# Reading a nanobody interface with an HTH Crp-type protein

The starting design is a 119-residue nanobody (VHH) modelled against an HTH Crp-type domain-containing protein from cyanobacteria (Cyanophyceae). The target sequence may represent just one domain of that protein.

Target: MLLTYDPIQPPSSQEGHGERRLHFYDRGEEIPLVSEGVWQVYRGIAQLSQLTPQGDDILLGWAQPSTFFGLWLTYIETYQAKALSEVYLKWYPLTEIETSPQLAQQVLSKVVQRMRQTEALLAIAGLKRVEDRLQQLLSLLKQEMGEPIEEGTRLKVRLTHQNLASAIGTTRVTITRLLGEFQRQGWLIIDSDRHICFKD

Starting design: EVQLVESGGGVVQPGGSLRLSCAASGSKFSLNNMAWYRQAPGKQRELVALIYFLGSTTSADSVKGRFTISRVNAKDTVYLQMNSLRPEDTALYYCYMQLFTSSGGLAYWGQGTLVTVSS

Modelled complex:
């Protein structure tokens, strides 16, 4: 069955000769998802989340360049994907994955990466103190999306205080207070574009 | 590759003090959380103290107020100052560099340094 979500043009079998259309989403845009394929990130970072019945947005993780995401990889009914930066994506139908051992191997290795990220987030959620959860989350973010700058490491994307709160199960107010404390201690800076920067 | 070398262990009387050191070689010391774990004979390894890459610290309840973890990034070294030592602190103490990434990496452990507290 062919599923079409909107005018975004999923790759056709004609693109199977190694030339694959890039699909662009600007920061903040919702990325459409259908169950018959997966997206691979070519450039940028996508945020993966769940909308709870209470309307809260819970971070499930993020998809980095070369990794895959989509409805085939989850049973969460309210799964959402949003562009966290400018994002360029390649579409892969499930039938292509099922018939290409090389592609299946690539998908497997990147699913392992996503599983490790999920386990890291779960471990963070298990810490008793919210301050500890935030510091471990910042450690994960630094490793996953840090870029070197002259004075240290800068996160490549802006994460709102609400994004951080959702990731560790606390409130935006608590995140604001803790980040303020970390800044006052000189441990991190939030630059003019609202990116978190750490001293190395 | 990263190597962790502990030192400073020894035999000490109850109420005494020791300072453990862990020197790291290789890149990325300043990027990572560092920790001390300990393992007493017949027991599971347990976290003693953690210092975040940001600089803040946390400690197990059993050592809170007695043990202090610190780091000097310029020396790629983490320390554990142990005061008011008790016989139950007797253990092999391990330095640990926390690798916290989904893209892969290695957890790094030192070989351990023995602390014996006996009267």
């Amino acid at each position: 069955m062919l599923l079409t979500y909107d005018p975004i043009q999923p790759p056709s079998s004609q693109e199977g000769h190694g030339e694959r259309r890039l699909h662009f989403y600007d920061r903040g845009e919702e990325i459409p998802l259908v169950s018959e394929g997966v997206w691979q990130v070519y450039r940028g970072i996508a945020q993966l989340s769940q909308l709870t019945p209470q309307g809260d947005d819970i971070l499930l993780g993020w998809a980095q360049p070369s990794t895959f995401f989509g409805l085939w990889l989850t049973y969460i009914e309210t799964y959402q994907a949003k562009a966290l930066s400018e994002v360029y994506l390649k579409w892969y139908p499930l039938t292509e994955i099922e018939t290409s051992p090389q592609l299946a191997q690539q998908v497997l290795s990147k699913v392992v990466q996503r599983m490790r990220q999920t386990e890291a987030l779960l471990a963070i959620a298990g810490l008793k103190r919210v301050e500890d959860r935030l510091q471990q989350l910042l450690s994960l973010l630094k490793q996953e999306m840090g870029e070197p700058i002259e004075e240290g490491t800068r996160l490549k994307v802006r994460l709102t205080h609400q994004n951080l709160a959702s990731a560790i199960g606390t409130t935006r107010v608590t995140i604001t207070r803790l980040l303020g404390e970390f800044q006052r201690q000189g441990w991190l800076i939030i630059d003019s574009d609202r990116h978190i920067c750490f001293k190395d | 590759e990263v190597q962790l070398v502990e030192s400073g262990g020894g035999v000490v009387q109850p109420g005494g003090s020791l300072r453990l050191s862990c020197a790291a070689s290789g890149s990325k010391f300043s990027l990572n959380n560092m920790a001390w774990y300990r393992q007493a004979p017949g027991k599971q390894r347990e976290l003693v103290a953690l210092i975040y890459f940001l600089g803040s610290t946390t400690s197990a309840d059993s050592v809170k107020g007695r043990f202090t973890i610190s780091r000097v990034n310029a020396k790629d070294t983490v320390y554990l100052q142990m005061n008011s030592l008790r016989p139950e602190d007797t253990a092999l103490y391990y330095c640990y560099m926390q690798l916290f990434t989904s893209s892969g990496g290695l957890a790094y452990w030192g070989q351990g340094t023995l602390v014996t507290v006996s009267s």

All structures and binding effects here are predictions, and nothing has been measured. Numbering runs sequentially along each chain and follows no antibody scheme.

The nanobody sets all three binding loops against a largely helical site. In CDR1, Leu31 rests on target Lys142, while Asn32 and Asn33 hydrogen-bond to target Gln143 and Gln136, respectively. In CDR2, Tyr52 and Phe53 lie along a helix, and Leu54 meets an aromatic patch. CDR3 places Phe100 on a mostly nonpolar surface and ties Thr101 and Ser102 to target Glu144.

Each design is built from and compared with the parent, meaning the best design so far.

## Tyr52Arg/Leu54Ser

The calculation strongly disfavors Tyr52Arg/Leu54Ser, so the starting design remains the parent. Binder Tyr52 lies against target Asp132, Gln135 and Gln136 and hydrogen-bonds to Asp132, while binder Leu54 contacts target Phe182, Trp187 and Phe198. The new design has no reliable placement on the target. Losing either the flat ring or the nonpolar leucine could be responsible.

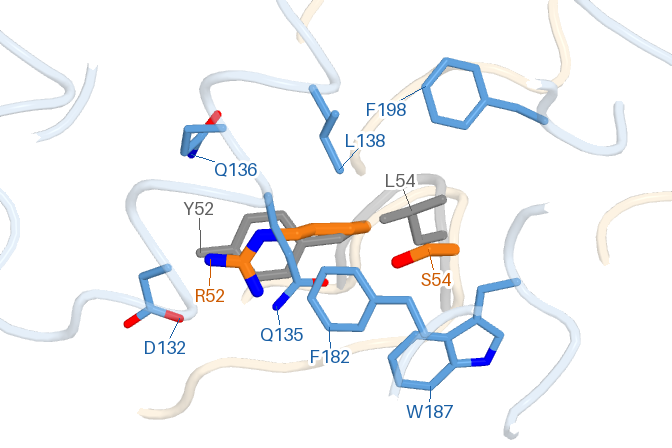
Tyr52Arg/Leu54Ser is laid onto the parent's pose, with old side chains in gray, new ones in orange, and target residues, including Asp132, Gln136 and Trp187, in blue. Throughout, dashed lines are the polar contacts of just the one model drawn; the description keeps to bonds found in a majority of the models.

## Ser56Phe/Gly104Pro

Ser56Phe/Gly104Pro is predicted to be very harmful and is dropped. Binder Ser56 hydrogen-bonds to target Gln135 beside Trp187, and binder Gly104 grazes target Arg116. Phenylalanine adds bulk and removes a hydroxyl, while proline restricts the backbone. Either might spoil the fit, but the resulting complex is too uncertain to tell.

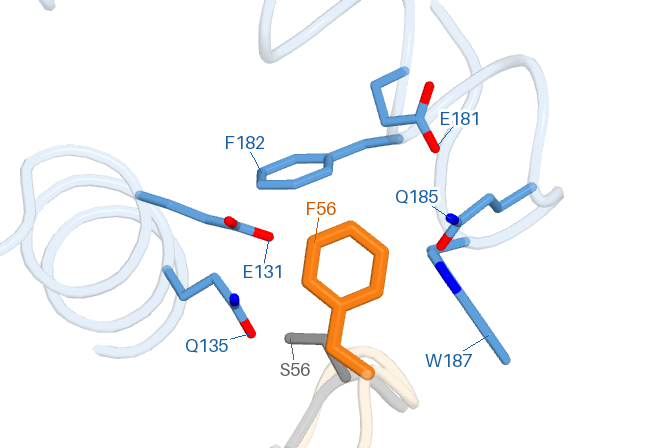
Ser56Phe is shown with target residues including Gln135, Phe182 and Trp187.

## Tyr52Val/Ser102Arg

With Tyr52Val/Ser102Arg, the modelled interaction gets much weaker, and the parent stays. Binder Ser102 nestles against target Gln113, Arg116 and Gln117, hydrogen-bonding to Glu144 through both backbone and side chain. Arginine may be too large there, and valine may be too short to cover the helix as Tyr52 does. No dependable pose emerges to test either idea.

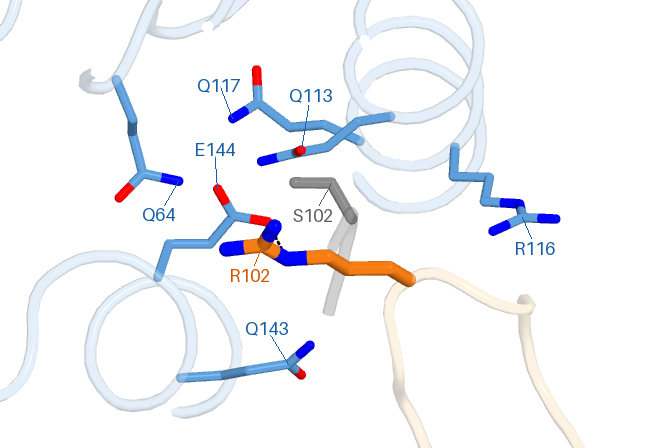
Ser102Arg appears with target residues including Gln113, Arg116, Gln117 and Glu144.

## Gly105Ser

Gly105Ser is far inferior by the score and is not kept. This CDR3 glycine has no stable contact with the target, and the new design cannot be positioned with confidence, so contacts do not explain the loss. Perhaps the loop needs a backbone shape that glycine adopts more easily.

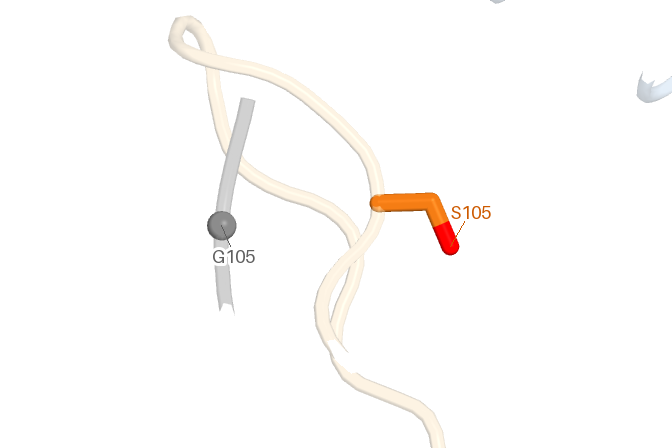
Gly105Ser is laid onto the parent's pose, with no target residue near enough to draw.

## Thr58Lys

Thr58Lys is predicted to be harmless but brings no clear gain, so threonine stays. In the parent this CDR2 position has no consistent partner, whereas lysine reaches target Asp132 and forms a salt bridge. The cost of ordering a flexible side chain and stripping water from the charges may cancel the attraction.

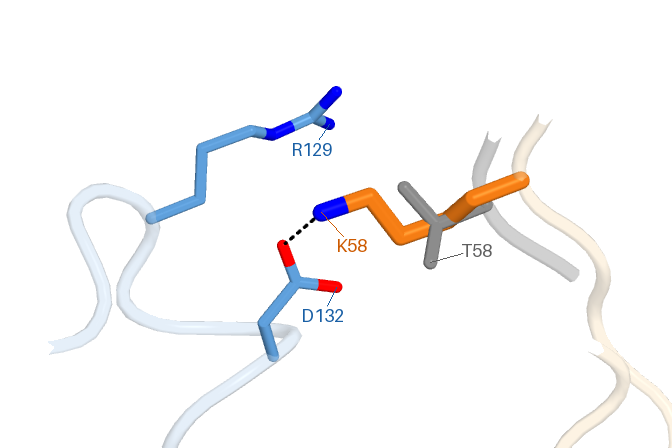
Thr58Lys is shown beside target Arg129 and Asp132.

## Gln98Tyr

Gln98Tyr is disfavored by the calculation and set aside. In the parent's CDR3, Gln98 hydrogen-bonds to target Gln136. The tyrosine design's pose is uncertain, but a larger, stiffer side chain probably cannot put its polar group where the amide sits.

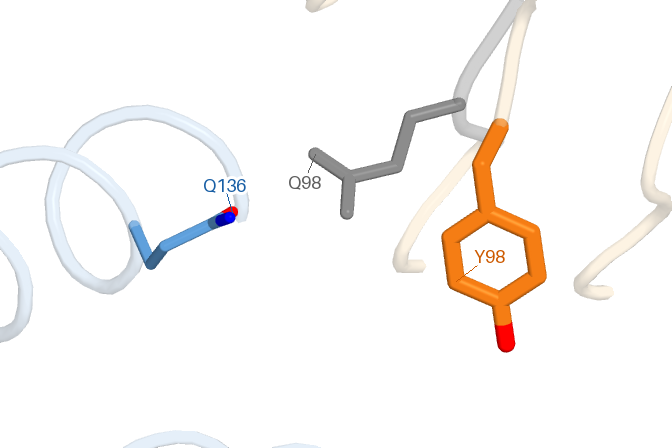
Gln98Tyr is shown next to target Gln136.

## Tyr52Asn/Gly104Glu

The modelled interaction weakens sharply with Tyr52Asn/Gly104Glu, and neither replacement is retained. Asparagine can hydrogen-bond but lacks the broad ring that binder Tyr52 lays across target Asp132, Gln135 and Gln136. Glutamate might attract target Arg116, but it also removes glycine's flexibility from CDR3. The new contacts are unresolved, and the blame cannot be divided.

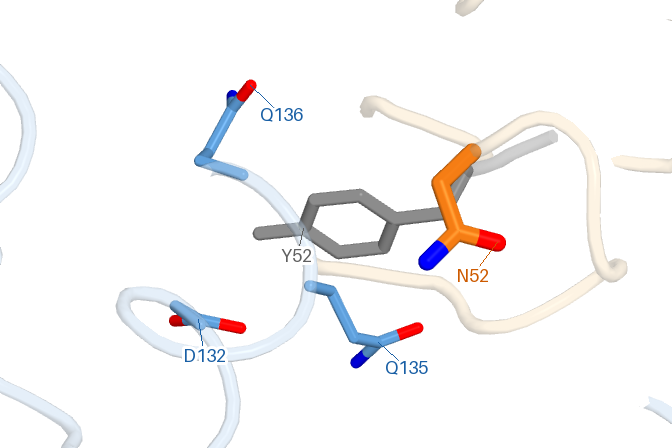
Tyr52Asn is laid onto the parent's pose near target Asp132, Gln135 and Gln136.

## Phe100His

By the score, Phe100His is inferior, leaving the parent in place. Binder Phe100 contacts target Ala120, Ile124, Gln136 and Leu140. Histidine instead rests on Ser139 and Leu140, with a hydrogen bond to Gln136 and a backbone bond to Gln143. These gains apparently fail to offset the lost nonpolar contacts and the lost bond between binder Thr101 and target Glu144.

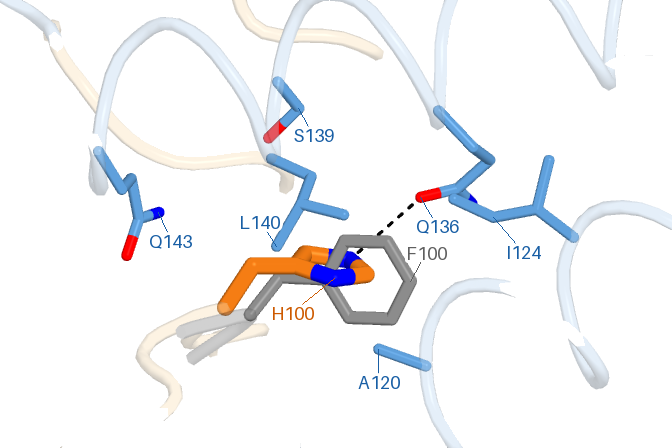
Phe100His appears with target Ala120, Ile124, Gln136, Ser139, Leu140 and Gln143.

## Leu50Asn

Leu50Asn is predicted to be severely harmful and is discarded. Binder Leu50 only brushes target Gln136, too little to explain the loss, and the new design has no trustworthy pose. Leucine may support neighboring binder side chains in a way that polar asparagine cannot.

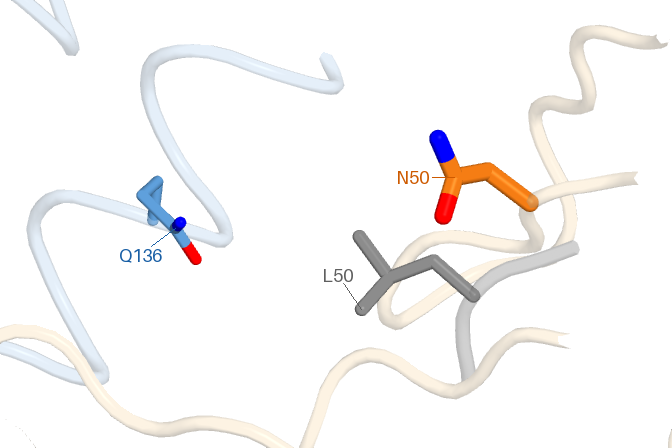
Leu50Asn is shown near target Gln136.

## Tyr52His/Phe53Gln

Tyr52His/Phe53Gln is heavily disfavored by the calculation, so the parent keeps both aromatic residues. Binder Phe53 fits against target Leu138, Ser139, Lys142 and Phe198, extending the surface covered by Tyr52. Smaller, more polar side chains probably cover it poorly, although the pose is unreliable and their separate effects are unknown.

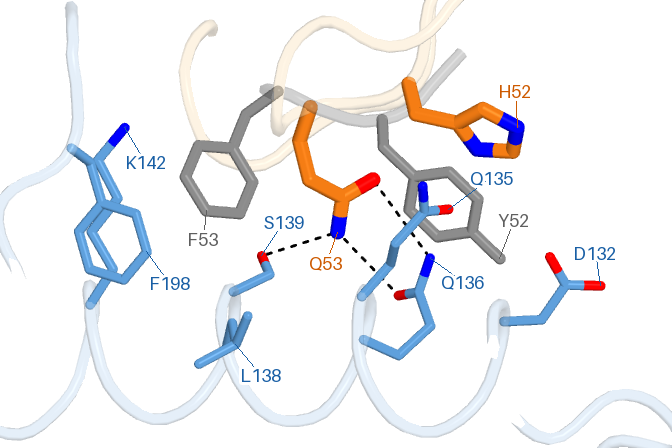
Tyr52His/Phe53Gln appears with target residues including Asp132, Gln136, Lys142 and Phe198.

## Phe100Lys

Phe100Lys makes the modelled interaction far weaker and is rejected. No convincing pose results, but lysine would bring a charge toward the nonpolar target residues Ala120, Ile124 and Leu140. Together with the milder loss for histidine, this suggests that the position prefers a hydrophobic side chain.

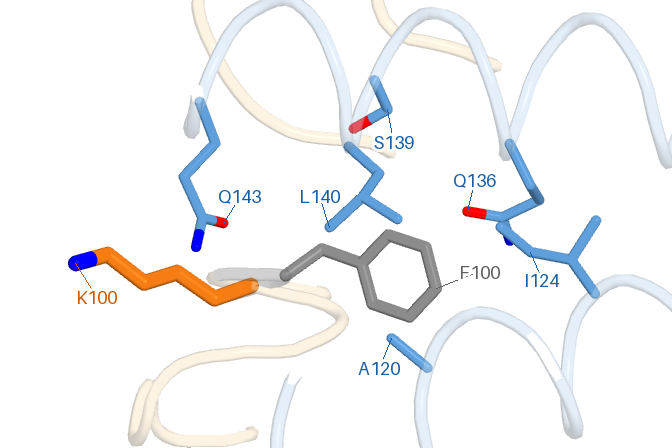
Phe100Lys is shown with target residues including Ala120, Ile124 and Leu140.

## Phe53Met

Phe53Met is predicted to be harmful, and the parent is unchanged. Methionine remains hydrophobic but lacks the rigid face that phenylalanine presents to target Lys142 and Phe198. Ring shape may therefore matter here, though the new contacts cannot be read with confidence.

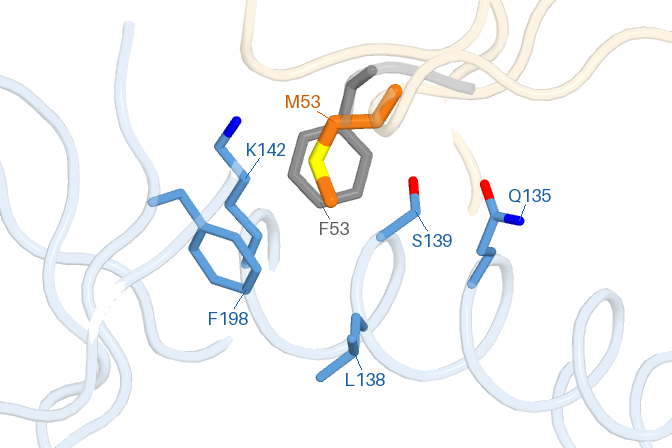
Phe53Met appears with target Gln135, Leu138, Ser139, Lys142 and Phe198.

## Leu54Phe

Leu54Phe is favored by the calculation, and this design becomes the parent. Leucine contacts target Phe182, Trp187 and Phe198, with a backbone hydrogen bond to Trp187, whereas phenylalanine lies against Gln135 and Trp187.

The interface also shifts elsewhere. Binder Asn33 switches its hydrogen bond from target Gln136 to Ser139, and binder Phe100 gains a backbone bond to target Gln143. Meanwhile, binder Leu31 loses its packing against target Lys142, and binder Tyr52 loses its bond to target Asp132. A ring beside the tryptophan may be a better fit, but this mix of gains and losses offers no single explanation.

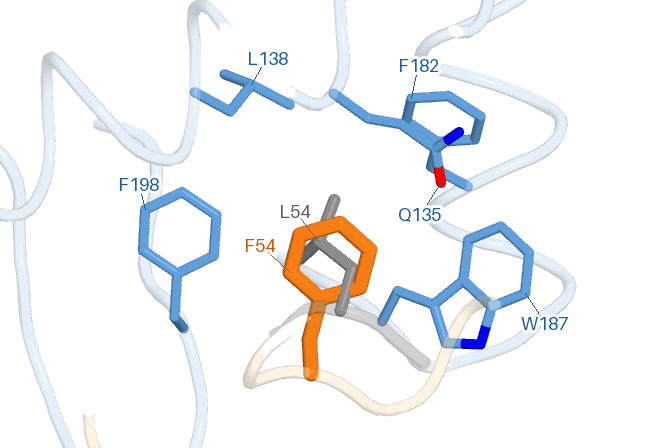
Leu54Phe is shown with target Gln135, Leu138, Phe182, Trp187 and Phe198.

## Ser56Thr

Ser56Thr is far inferior by the score to the Phe54 parent, which keeps its serine. Both side chains hydrogen-bond to target Gln135 and touch Trp187, so the contacts leave the result unexplained. Threonine's extra methyl group may strain a tight spot.

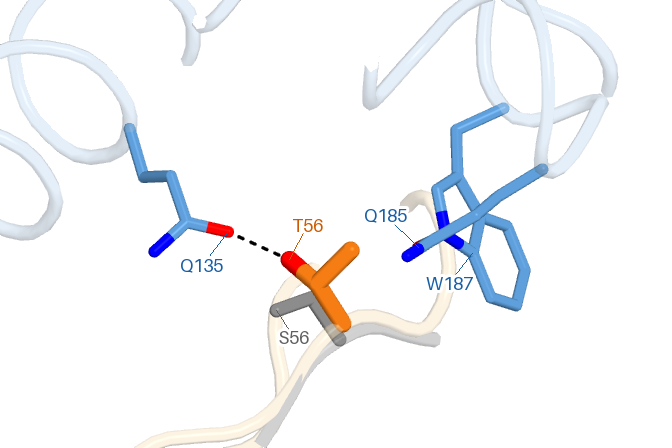
Ser56Thr appears beside target Gln135, Gln185 and Trp187.

## Leu31Glu/Phe100Leu

Leu31Glu/Phe100Leu is predicted to be helpful, and both replacements are carried forward. Binder position 31 keeps the parent's backbone hydrogen bond to target Lys142 and adds one to Gln143, with no salt bridge evident. Binder Leu100 stays on target Leu140 and picks up Ser139, giving up phenylalanine's packing and backbone bond with Gln143.

Elsewhere, binder Tyr52 gains a hydrogen bond to target Gln136, binder Phe54 reaches target Phe198, and binder Thr101 bonds to target Glu144. Leucine may preserve hydrophobic contact while letting the loops settle, but neither replacement is tried alone, so the credit belongs to the pair.

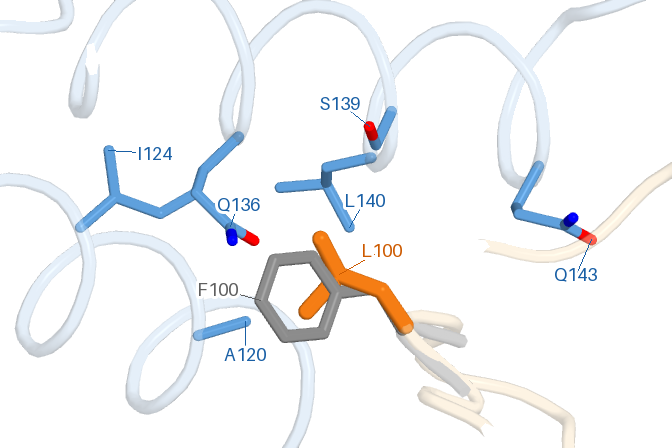
Phe100Leu is shown with target residues including Ser139, Leu140 and Gln143.

## Leu31Glu/Leu54Phe/Phe100Leu: the final design

The best design overall carries Leu31Glu/Leu54Phe/Phe100Leu. It is far superior to the starting design by the score, and its interface is predicted with confidence.

Final design: EVQLVESGGGVVQPGGSLRLSCAASGSKFSENNMAWYRQAPGKQRELVALIYFFGSTTSADSVKGRFTISRVNAKDTVYLQMNSLRPEDTALYYCYMQLLTSSGGLAYWGQGTLVTVSS

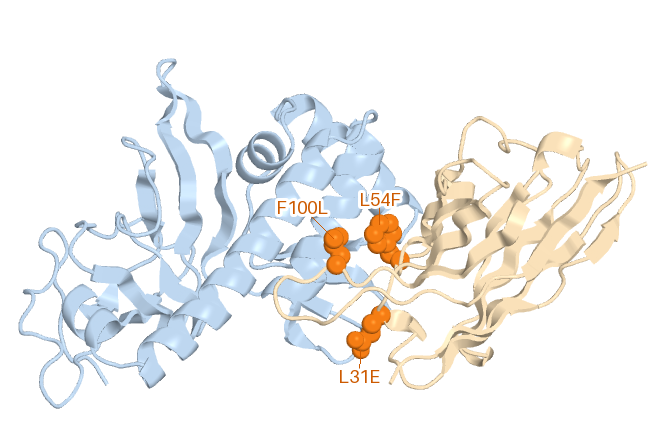
The whole final complex shows the target in pale blue and the binder in pale orange, with the Leu31Glu/Leu54Phe/Phe100Leu side chains as orange spheres.

## What this target wants from a binder

The predictions favor an aromatic run in CDR2: Tyr52 against target Gln135 and Gln136, Phe53 against target Ser139, Lys142 and Phe198, and Phe54 against target Gln135, Trp187 and Phe198. At binder position 100 they favor a hydrophobic side chain over target Leu140, with leucine doing best when paired with binder Glu31.

Polar binder residues complete the modelled interface. Ser56 hydrogen-bonds to target Gln135, Gln98 to target Gln136, and Thr101 and Ser102 to target Glu144. Asn33 reaches target Ser139, Thr58 reaches target Arg129, and Glu31 makes backbone bonds with target Lys142 and Gln143.

The predictions argue against enlarging binder Ser56, putting tyrosine at 98, placing histidine or lysine at 100, or removing the ring at 53. Every design lacking Tyr52 also fares much worse, though each carries a second replacement. Finally, they favor keeping binder Leu50 and Gly105, where the replacements tried are costly even though these residues have little or no contact with the target.